The binder covers a patch where a short helix, bearing both acidic and hydrophobic side chains, meets two loops, one charged and the other with a nonpolar stretch flanked by basic residues. The target is an endoribonuclease L-PSP family protein from Dikarya, and the binder is an antibody Fv.

Target: MPSFKSIVPPGPSEEWSIAYHYAQAIDLGNGFVKISGQGGWDEKGEIASDPQKEVELTIKNVDDVFKAAGLRGWEDVYYVRSYHLDIDATLPFVGEALKKRIPGHRPGCTATGVTRLALPTMKLEIEVDAKKHTE

Starting design: VH: QVQLVQSGAEVKKPGASVKVSCKAFGYTFTYHRIHWVRQAPGQGLEWVGWISGYKGYTNYAQKFQGRVTMTRDTSISTAYMELSRLRSDDTAVYYCARYQLYGAYWDIWGQGTMVTVSS VL: DIQMTQSPSSVSASVGDRVTIACRASESVDNVLNWYQQRPGKAPQLLIYAASKLQSGVPSRFSGSGSGTDFTLTINSLQPEDFATYYCQQGYSKPYTFGGGTKLEIK

Structure prediction before any mutation:
């Protein structure tokens, strides 16, 4: 019987996890961690208006979930899914951020345009799949 | 059923403080932010700030920064707004409203609390 | 701060008339624009959110349109209960701001 460990770090996403009944990440108990989609919100839950800043905050918010989940960082990620309101406006910034973080590692990737994201001002959401480092 | 009930009208002198309460009924208080909006007599609406139900995070309009404090008591499903160093132009009806994060709007409003600041 | 400008500030109309109220934002708010109705002595009530979506229980004679900076509230076939003040409000960025209001009066 696999025992999933729900991970809900402090911050505005904690309130959302409670209100909408979901975790920010799930540790599968076999070294794999699935991370719920993250957006470009600040510490008070407000979305950045500038697309480049929204991307940078999204990447930072994923970093915060890595820490809470016991992951090293983006080097533990093997698959990235990004969802864009306007893919031309935000996908290049995502690509540059990943290249900076993991220049020697190329995770699998899917980028998709969508008509709406969960919060009204969101223009980008990123979900990742990760595997914990083993010695 | 779902409603917000506010404390009664207050009359204050300039320089005093006022604390308005907003009690929630019919929904889980900790799932939502409470926003505060005021309306001076014969005037439009002005956003004051919000407090989150769960952790009590706050965000204030810059105009009120340093004079407003928002708190809440989850055990009685109540939010509070305190405004200090009152001036005559703080005379207004103060509303609390439930924020719907999903849609970024206020779907339930309290009845309003008249605060009168007179010399 | 995003400034919201409503026009007209007041309008006189008869039951059965069509009324259009404009709201302009000083910078884009995408579609995060809400409309509220306030009857005298009462708290505001939500009519429309996301520029064009009707809140549950709001009559279909109300409609909203627009995106970016220019928005419109339309009331088709005015009813006696529609005489009130109407406010637009942007929920895009703080401080969340309102238009100056449009008072709709019986002619």
């Amino acid at each position: 019987m696999p025992s999933f460990k729900s991970i809900v770090p402090p911050g505005p996403s904690e309130e959302w996890s409670i209100a909408y009944h979901y975790a920010q990440a799930i540790d599968l108990g076999n070294g794999f961690v699935k991370i719920s989609g993250q957006g470009g919100w600040d510490e008070k839950g407000e979305i950045a208006s500038d697309p480049q800043k929204e991307v940078e905050l999204t990447i930072k918010n994923v970093d915060d979930v890595f820490k809470a989940a016991g992951l090293r960082g983006w080097e533990d990620v093997y698959y990235v899914r990004s969802y864009h309101l306007d893919i031309d406006a935000t996908l290049p910034f995502v690509g540059e951020a990943l290249k900076k973080r993991i220049p020697g590692h190329r995770p699998g990737c899917t980028a998709t345009g969508v008509t709406r994201l969960a919060l009204p001002t969101m223009k980008l959401e990123i979900e990742v799949d990760a595997k914990k480092h083993t010695e | 059923q779902v409603q917000l009930v506010q404390s009664g009208a207050e009359v204050k002198k300039p320089g005093a403080s006022v604390k308005v309460s907003c009690k929630a009924f019919g929904y889980t208080f900790t799932y939502h932010r409470i926003h505060w909006v005021r309306q001076a007599p014969g005037q439009g609406l002005e956003w004051v700030g919000w407090i989150s139900g769960y952790k009590g995070y706050t965000n204030y309009a810059q105009k009120f920064q340093g004079r407003v404090t928002m708190t809440r008591d989850t055990s009685i499903s109540t939010a509070y707004m305190e405004l200090s160093r009152l001036r005559s132009d703080d005379t207004a009806v103060y509303y609390c409203a439930r924020y719907q994060l999903y849609g970024a709007y206020w779907d339930i409003w309290g009845q309003g609390t008249m605060v009168t600041v007179s010399s | 701060d995003i400034q919201m400008t409503q026009s007209p500030s007041s309008v006189s109309a008869s039951v059965g008339d069509r009324v259009t109220i404009a709201c302009r934002a000083s910078e884009s708010v995408d579609n995060v624009l809400n409309w509220y109705q306030q009857r005298p002595g009462k708290a505001p009530q939500l009519l429309i959110y996301a520029a064009s979506k009707l809140q549950s229980g709001v009559p279909s004679r109300f409609s909203g349109s627009g995106s970016g900076t220019d928005f419109t509230l339309t009331i088709n076939s005015l009813q006696p209960e529609d005489f009130a003040t109407y406010y637009c409000q942007q929920g895009y960025s703080k401080p969340y701001t309102f238009g100056g209001g449009t008072k709709l009066e019986i002619k």

Nothing here is measured: the structures are predicted, and each effect on binding reflects a model's assessment of the interface. Binder residues are marked HC (heavy chain) or LC (light chain), and unmarked residues are the target's. Numbering runs sequentially along each chain, without an antibody scheme. Each round is compared with the best design so far, called the working design.

## Round 1: HC 54 and 101

HC Y54N + HC L101Y is predicted to weaken binding greatly. In the starting design, HC Y54 lies against helix residues E14, E15 and I18, and HC L101 nestles against W16 and L119. The variant cannot be placed reliably, so lost helix packing and crowding by the new tyrosine are only possible explanations.

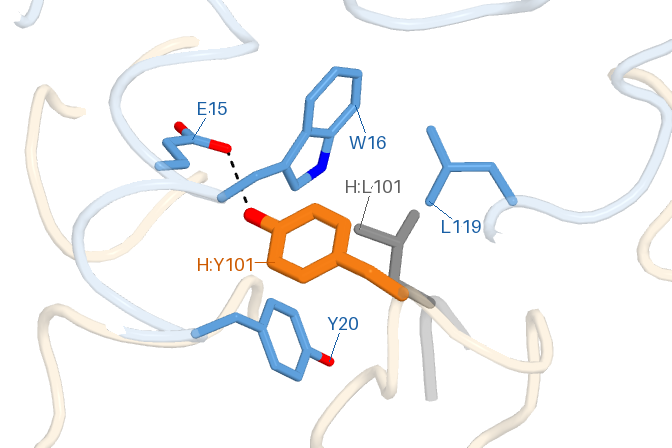
HC L101Y, with the old side chain in gray, the new in orange, and target E15, W16, Y20 and L119 in blue. In every panel, a dashed line is a polar contact in that particular model; the text follows the consensus of the predictions, so the two can differ.

## Round 2: HC 55, 102 and 104, LC 95

Predicted affinity falls sharply with HC K55S + HC Y102E + HC A104M + LC P95V. Beforehand, HC K55 forms a salt bridge with E14, HC Y102 packs and hydrogen-bonds with R116, and HC A104 touches P120. A glutamate might seem a natural partner for R116, but no dependable structure emerges to support that pairing or assign blame.

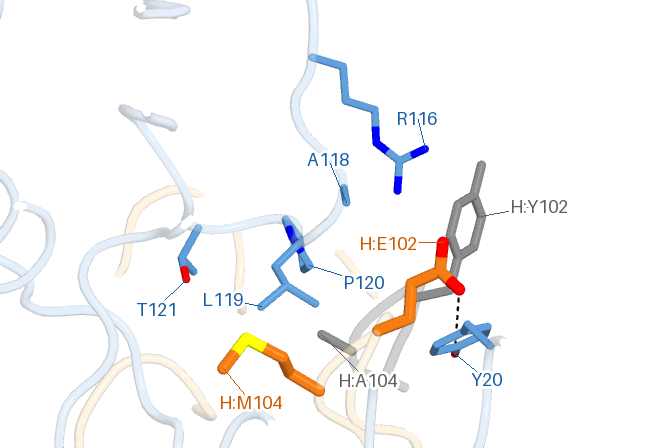
HC Y102E + HC A104M beside target R116, L119, P120 and T121.

## Round 3: LC 53 and 91

By the model, LC K53Y + LC G91L is far less likely to bind. The first swap removes a positive charge near R116, which looks helpful, while LC G91 has no stable target contact. Leucine may fit poorly in the glycine's place, but the variant's placement is too uncertain to tell.

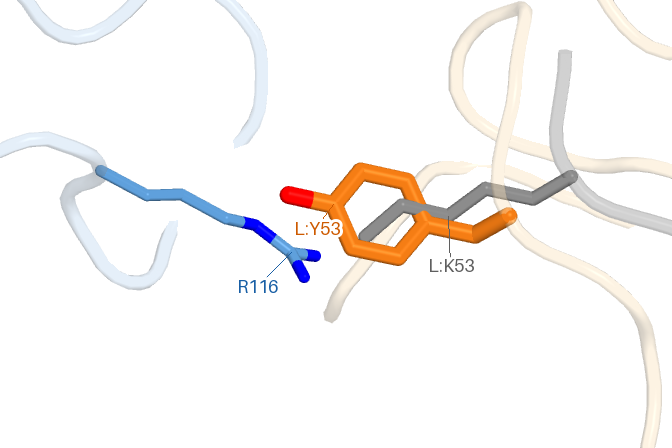
LC K53Y beside target R116.

## Round 4: HC 33, 54, 101 and 103

HC R33K + HC Y54R + HC L101Y + HC G103A brings a large decrease in predicted affinity. HC R33 originally holds the charged loop through the K44 backbone and a salt bridge with E46. Lysine keeps the charge but offers fewer hydrogen-bonding directions. With helix contacts also altered and no reliable new structure, the cause is unresolved.

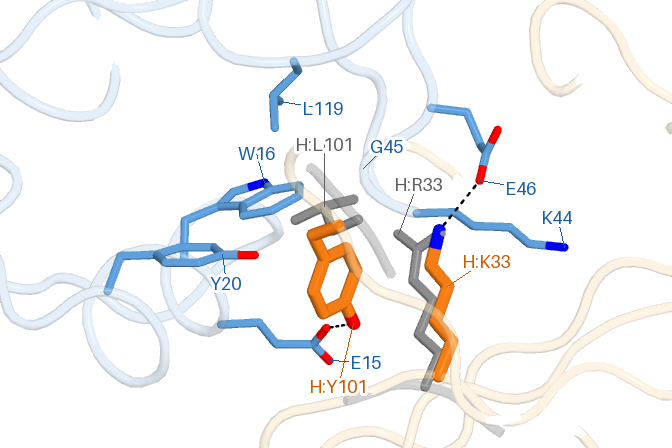
HC L101Y + HC R33K with target W16, L119, K44 and E46.

## Round 5: HC 101 and 104

Binding is predicted to be much weaker with HC L101D + HC A104S. Both swaps put polar groups where nonpolar ones meet W16, L119 and P120. Burying aspartate there would plausibly be costly, though the model settles on no arrangement that shows it.

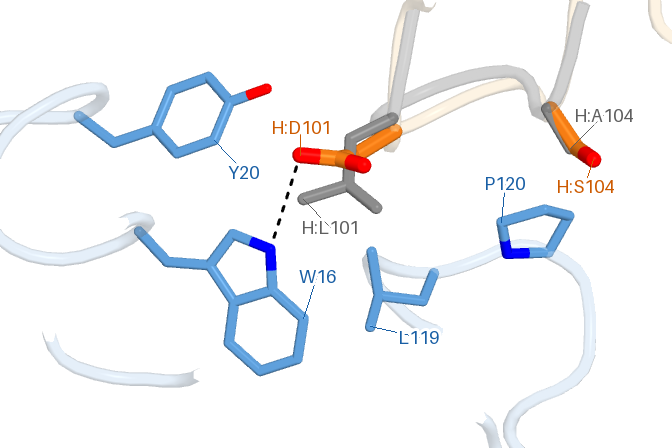
HC L101D + HC A104S near target W16, Y20, L119 and P120.

## Round 6: HC 31 and 57, LC 32 and 96

HC Y31R + HC Y57F + LC V32A + LC Y96S makes binding far less likely, by the model. Originally HC Y31 covers I18 and A19, HC Y57 meets E15, LC V32 touches P120, and LC Y96 hydrogen-bonds to E46. Poorer nonpolar packing may contribute, but the new contacts cannot be read with confidence. The starting sequence remains the working design.

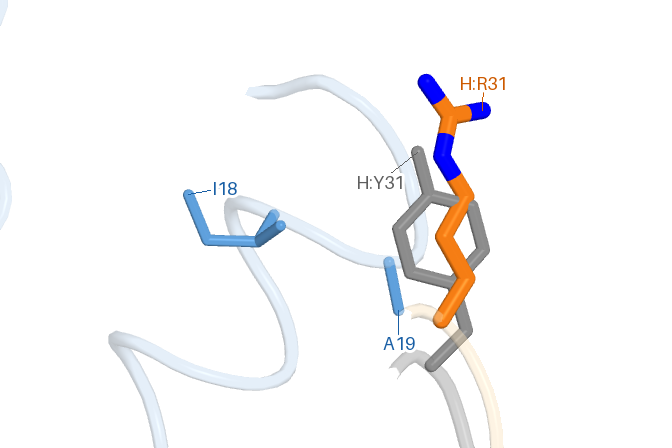
HC Y31R beside target I18 and A19.

## Round 7: HC 102, LC 55

HC Y102L + LC Q55H is predicted to strengthen binding, and both swaps are kept. HC L102 gives up tyrosine's side-chain contacts with R116, retains the backbone hydrogen bond, and rests against Y20 and A118, a surface that plausibly suits leucine. Hydrogen bonds also appear from HC N59 to E46 and from LC Y92 to K123. LC H55 makes no lasting target contact, although an indirect contribution is possible.

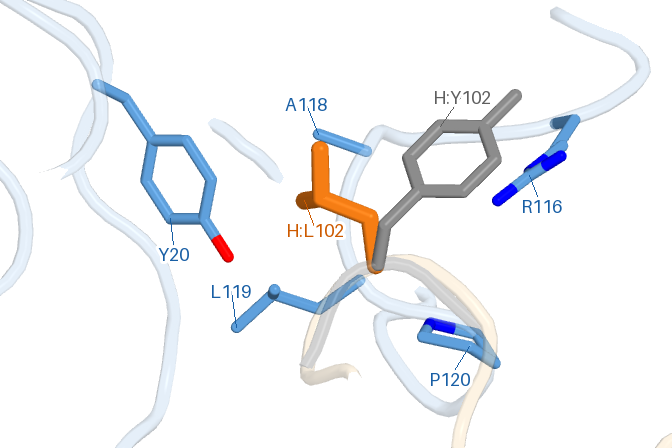
HC Y102L among target Y20, R116, A118 and L119.

## Round 8: HC 102, LC 93

With HC L102Y + LC S93G, predicted affinity decreases, and neither swap is kept. The restored tyrosine reaches Y20, A118 and L119, but the hydrogen bonds gained in round 7 disappear, as does HC Y57 packing against E15. LC 93 has no steady contact in either form. This supports leucine at HC 102, though the added glycine could also affect its own loop.

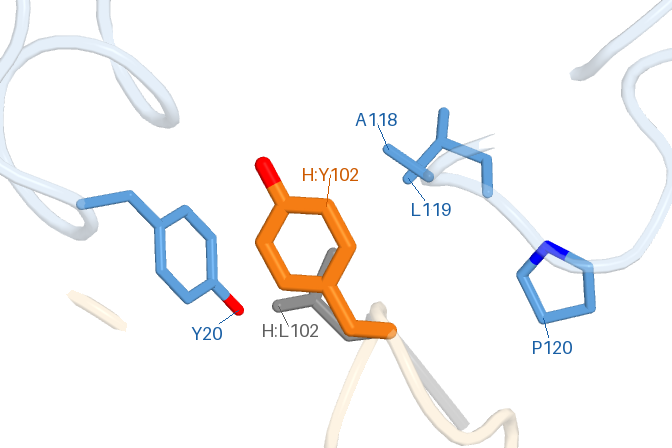
HC L102Y among target Y20, A118, L119 and P120.

## Round 9: HC 30, 103 and 104, LC 30

HC T30I + HC G103Y + HC A104M + LC D30G is more likely to bind, by the model, and becomes the working design. HC M104 extends the P120 contact to T121, and LC Y92 gains S49, while HC L102 loses A118. HC 103 still only grazes P120, and neither HC I30 nor LC G30 engages the target steadily. No single swap can be credited.

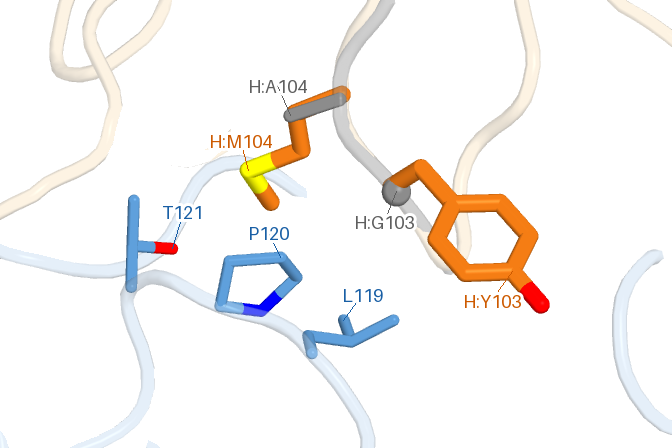
HC A104M + HC G103Y near target L119, P120 and T121.

## Round 10: HC 58, 101, 102 and 104

HC T58E + HC L101F + HC L102I + HC M104N is predicted to weaken binding and is dropped. The backbone hydrogen bonds from HC 58 to K44 and HC 102 to R116 survive. However, HC F101 trades L119 for E15 while keeping W16, HC N104 loses T121, and HC W50 loses its bond to E46. Failure to bridge W16 and L119 may be part of the cost.

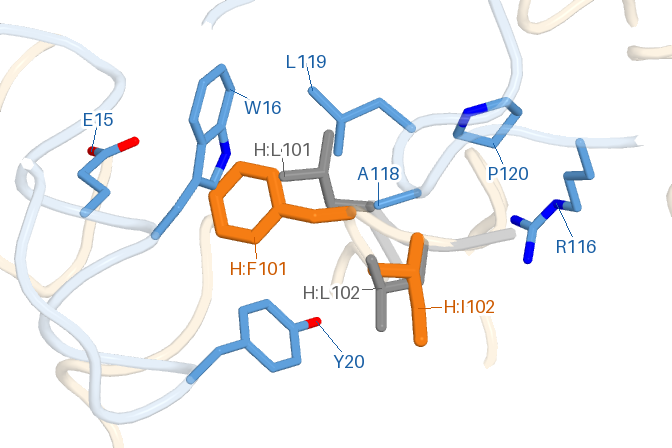
HC L101F + HC L102I with target E15, W16, Y20, R116 and L119.

## Round 11: LC 91 and 96

LC G91S + LC Y96H leaves predicted affinity about the same, so the working design stands. LC 91 brushes T121 before and after. The LC Y96 hydrogen bond to E46 goes, while the HC R33 salt bridge to E46, absent from the working design, returns. One partner may be compensating for the other.

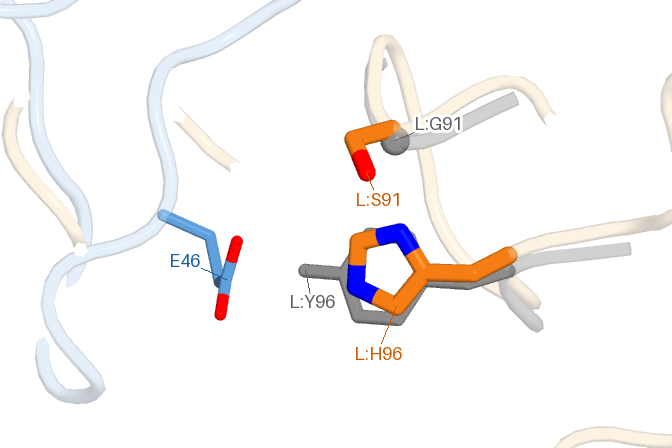
LC G91S + LC Y96H near target E46.

## Round 12: HC 104, LC 96

Predicted affinity increases with HC M104A + LC Y96I, and both are carried forward. Each swap sheds a contact: HC A104 keeps P120 but loses T121, and LC I96 cannot replace tyrosine's bond to E46. Meanwhile HC R33 engages E46 and the G45 backbone, HC W50 packs against E46, and LC K53 no longer sits close to the like-charged R116. The benefit may therefore come through these other residues.

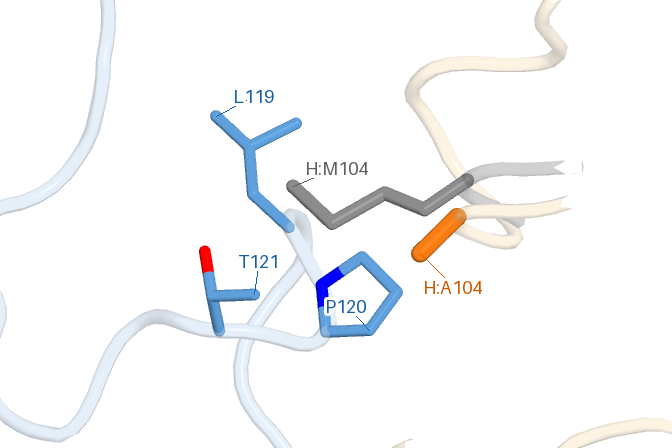
HC M104A beside target L119, P120 and T121.

## Round 13: HC 99 and 104

By the model, HC Y99L + HC A104M is about as likely to bind as the working design, and it is not adopted. HC 99 has no stable target contact either way, and methionine meets only P120, as alanine does. This hints that size at HC 104 matters little and that LC Y96I counts for more in round 12, although neither round isolates a swap.

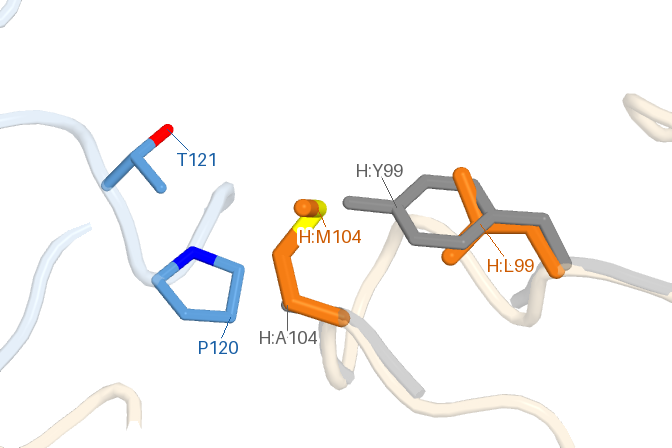
HC A104M + HC Y99L with target P120 and T121.

## Round 14: HC 50, 52, 57 and 101

HC W50G + HC S52R + HC Y57E + HC L101F is predicted to weaken binding severely and is discarded. In the working design, HC W50 lies against K44 and E46, HC S52 hydrogen-bonds to E15, and HC Y57 covers G11, P12 and E15. The variant has no trustworthy placement. Lost aromatic surface, a glutamate facing the acidic helix and the change at HC 101 could all contribute.

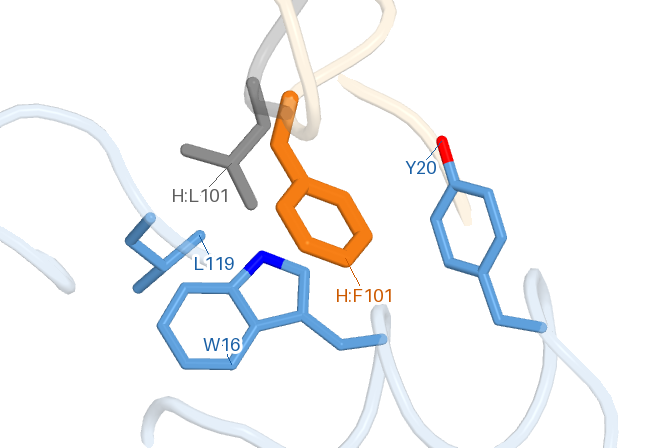
HC L101F beside target W16, Y20 and L119.

## Round 15: HC 57, LC 92

HC Y57H + LC Y92K lowers predicted affinity and is set aside. HC H57 loses hold of G11, P12 and E15. LC K92 touches T121 in place of S49 and K123, forfeiting the hydrogen bond to K123. Tyrosine probably suits that neighbor better than another positive charge, though either swap could explain the decline.

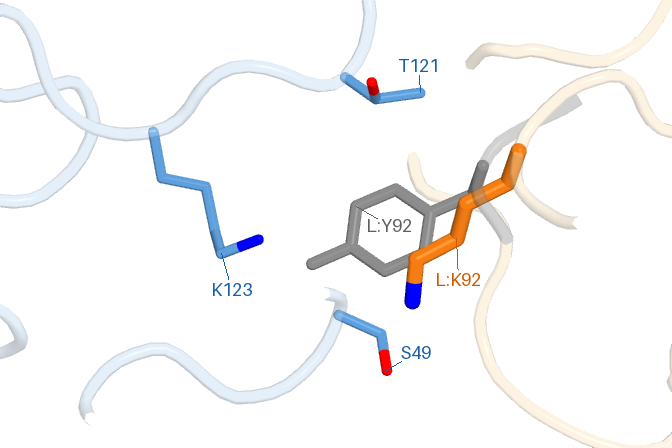
LC Y92K with target S49, T121 and K123.

## Round 16: HC 31 and 101

HC Y31W + HC L101I is much less likely to bind, by the model, and is not kept. HC W31 still covers I18 and A19, and HC I101 adds Y20 to W16 and L119. Elsewhere, HC Y57 loses P12, HC N59 loses K44, and HC R33 shifts from the G45 backbone to that of K44. These modest changes do not explain so large a drop.

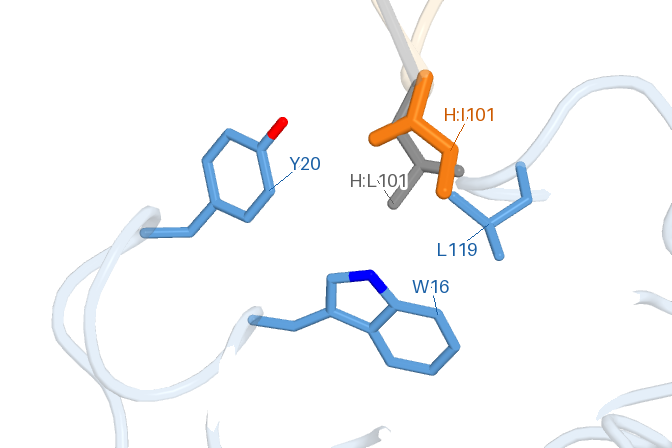
HC L101I beside target W16, Y20 and L119.

## The final design and the target's preferences

The best design is that of round 12, predicted to bind far more strongly than the start. It carries HC T30I + HC Y102L + HC G103Y + LC D30G + LC Q55H + LC Y96I.

Final design: VH: QVQLVQSGAEVKKPGASVKVSCKAFGYTFIYHRIHWVRQAPGQGLEWVGWISGYKGYTNYAQKFQGRVTMTRDTSISTAYMELSRLRSDDTAVYYCARYQLLYAYWDIWGQGTMVTVSS VL: DIQMTQSPSSVSASVGDRVTIACRASESVGNVLNWYQQRPGKAPQLLIYAASKLHSGVPSRFSGSGSGTDFTLTINSLQPEDFATYYCQQGYSKPITFGGGTKLEIK

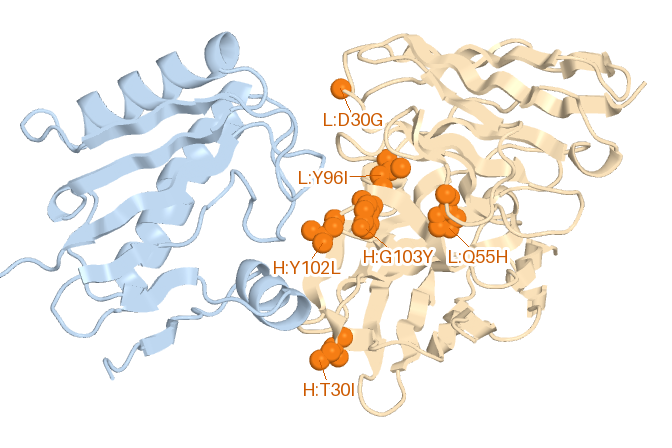
The final complex, with the target pale blue, the binder pale orange, and side chains that differ from the start as orange spheres.

Because swaps always come in groups, preferences at single positions are inferences. At the hydrophobic center, the predictions favor leucine at HC 101, bridging W16 and L119, and leucine at HC 102, lying against Y20 with its backbone bonded to R116. P120 takes nonpolar partners: LC V32, and alanine or methionine at HC 104.

Along the helix, the favored designs keep tyrosines at HC 31, 54 and 57, with HC S52 bonding to E15 and HC K55 pairing with E14. Target E46 is held by positive charges and hydrogen-bond donors, namely HC R33, HC W50, HC N59 and LC K94, so LC 96 can be isoleucine and make no bond. Tyrosine at LC 92 serves S49 and K123.

The predictions argue against stripping the aromatics at HC 50, HC 57 and LC 92 or putting charge on the nonpolar patches. Most consistently, they disfavor replacing HC L101: every variant with tyrosine, phenylalanine, aspartate or even isoleucine there is predicted to bind more weakly.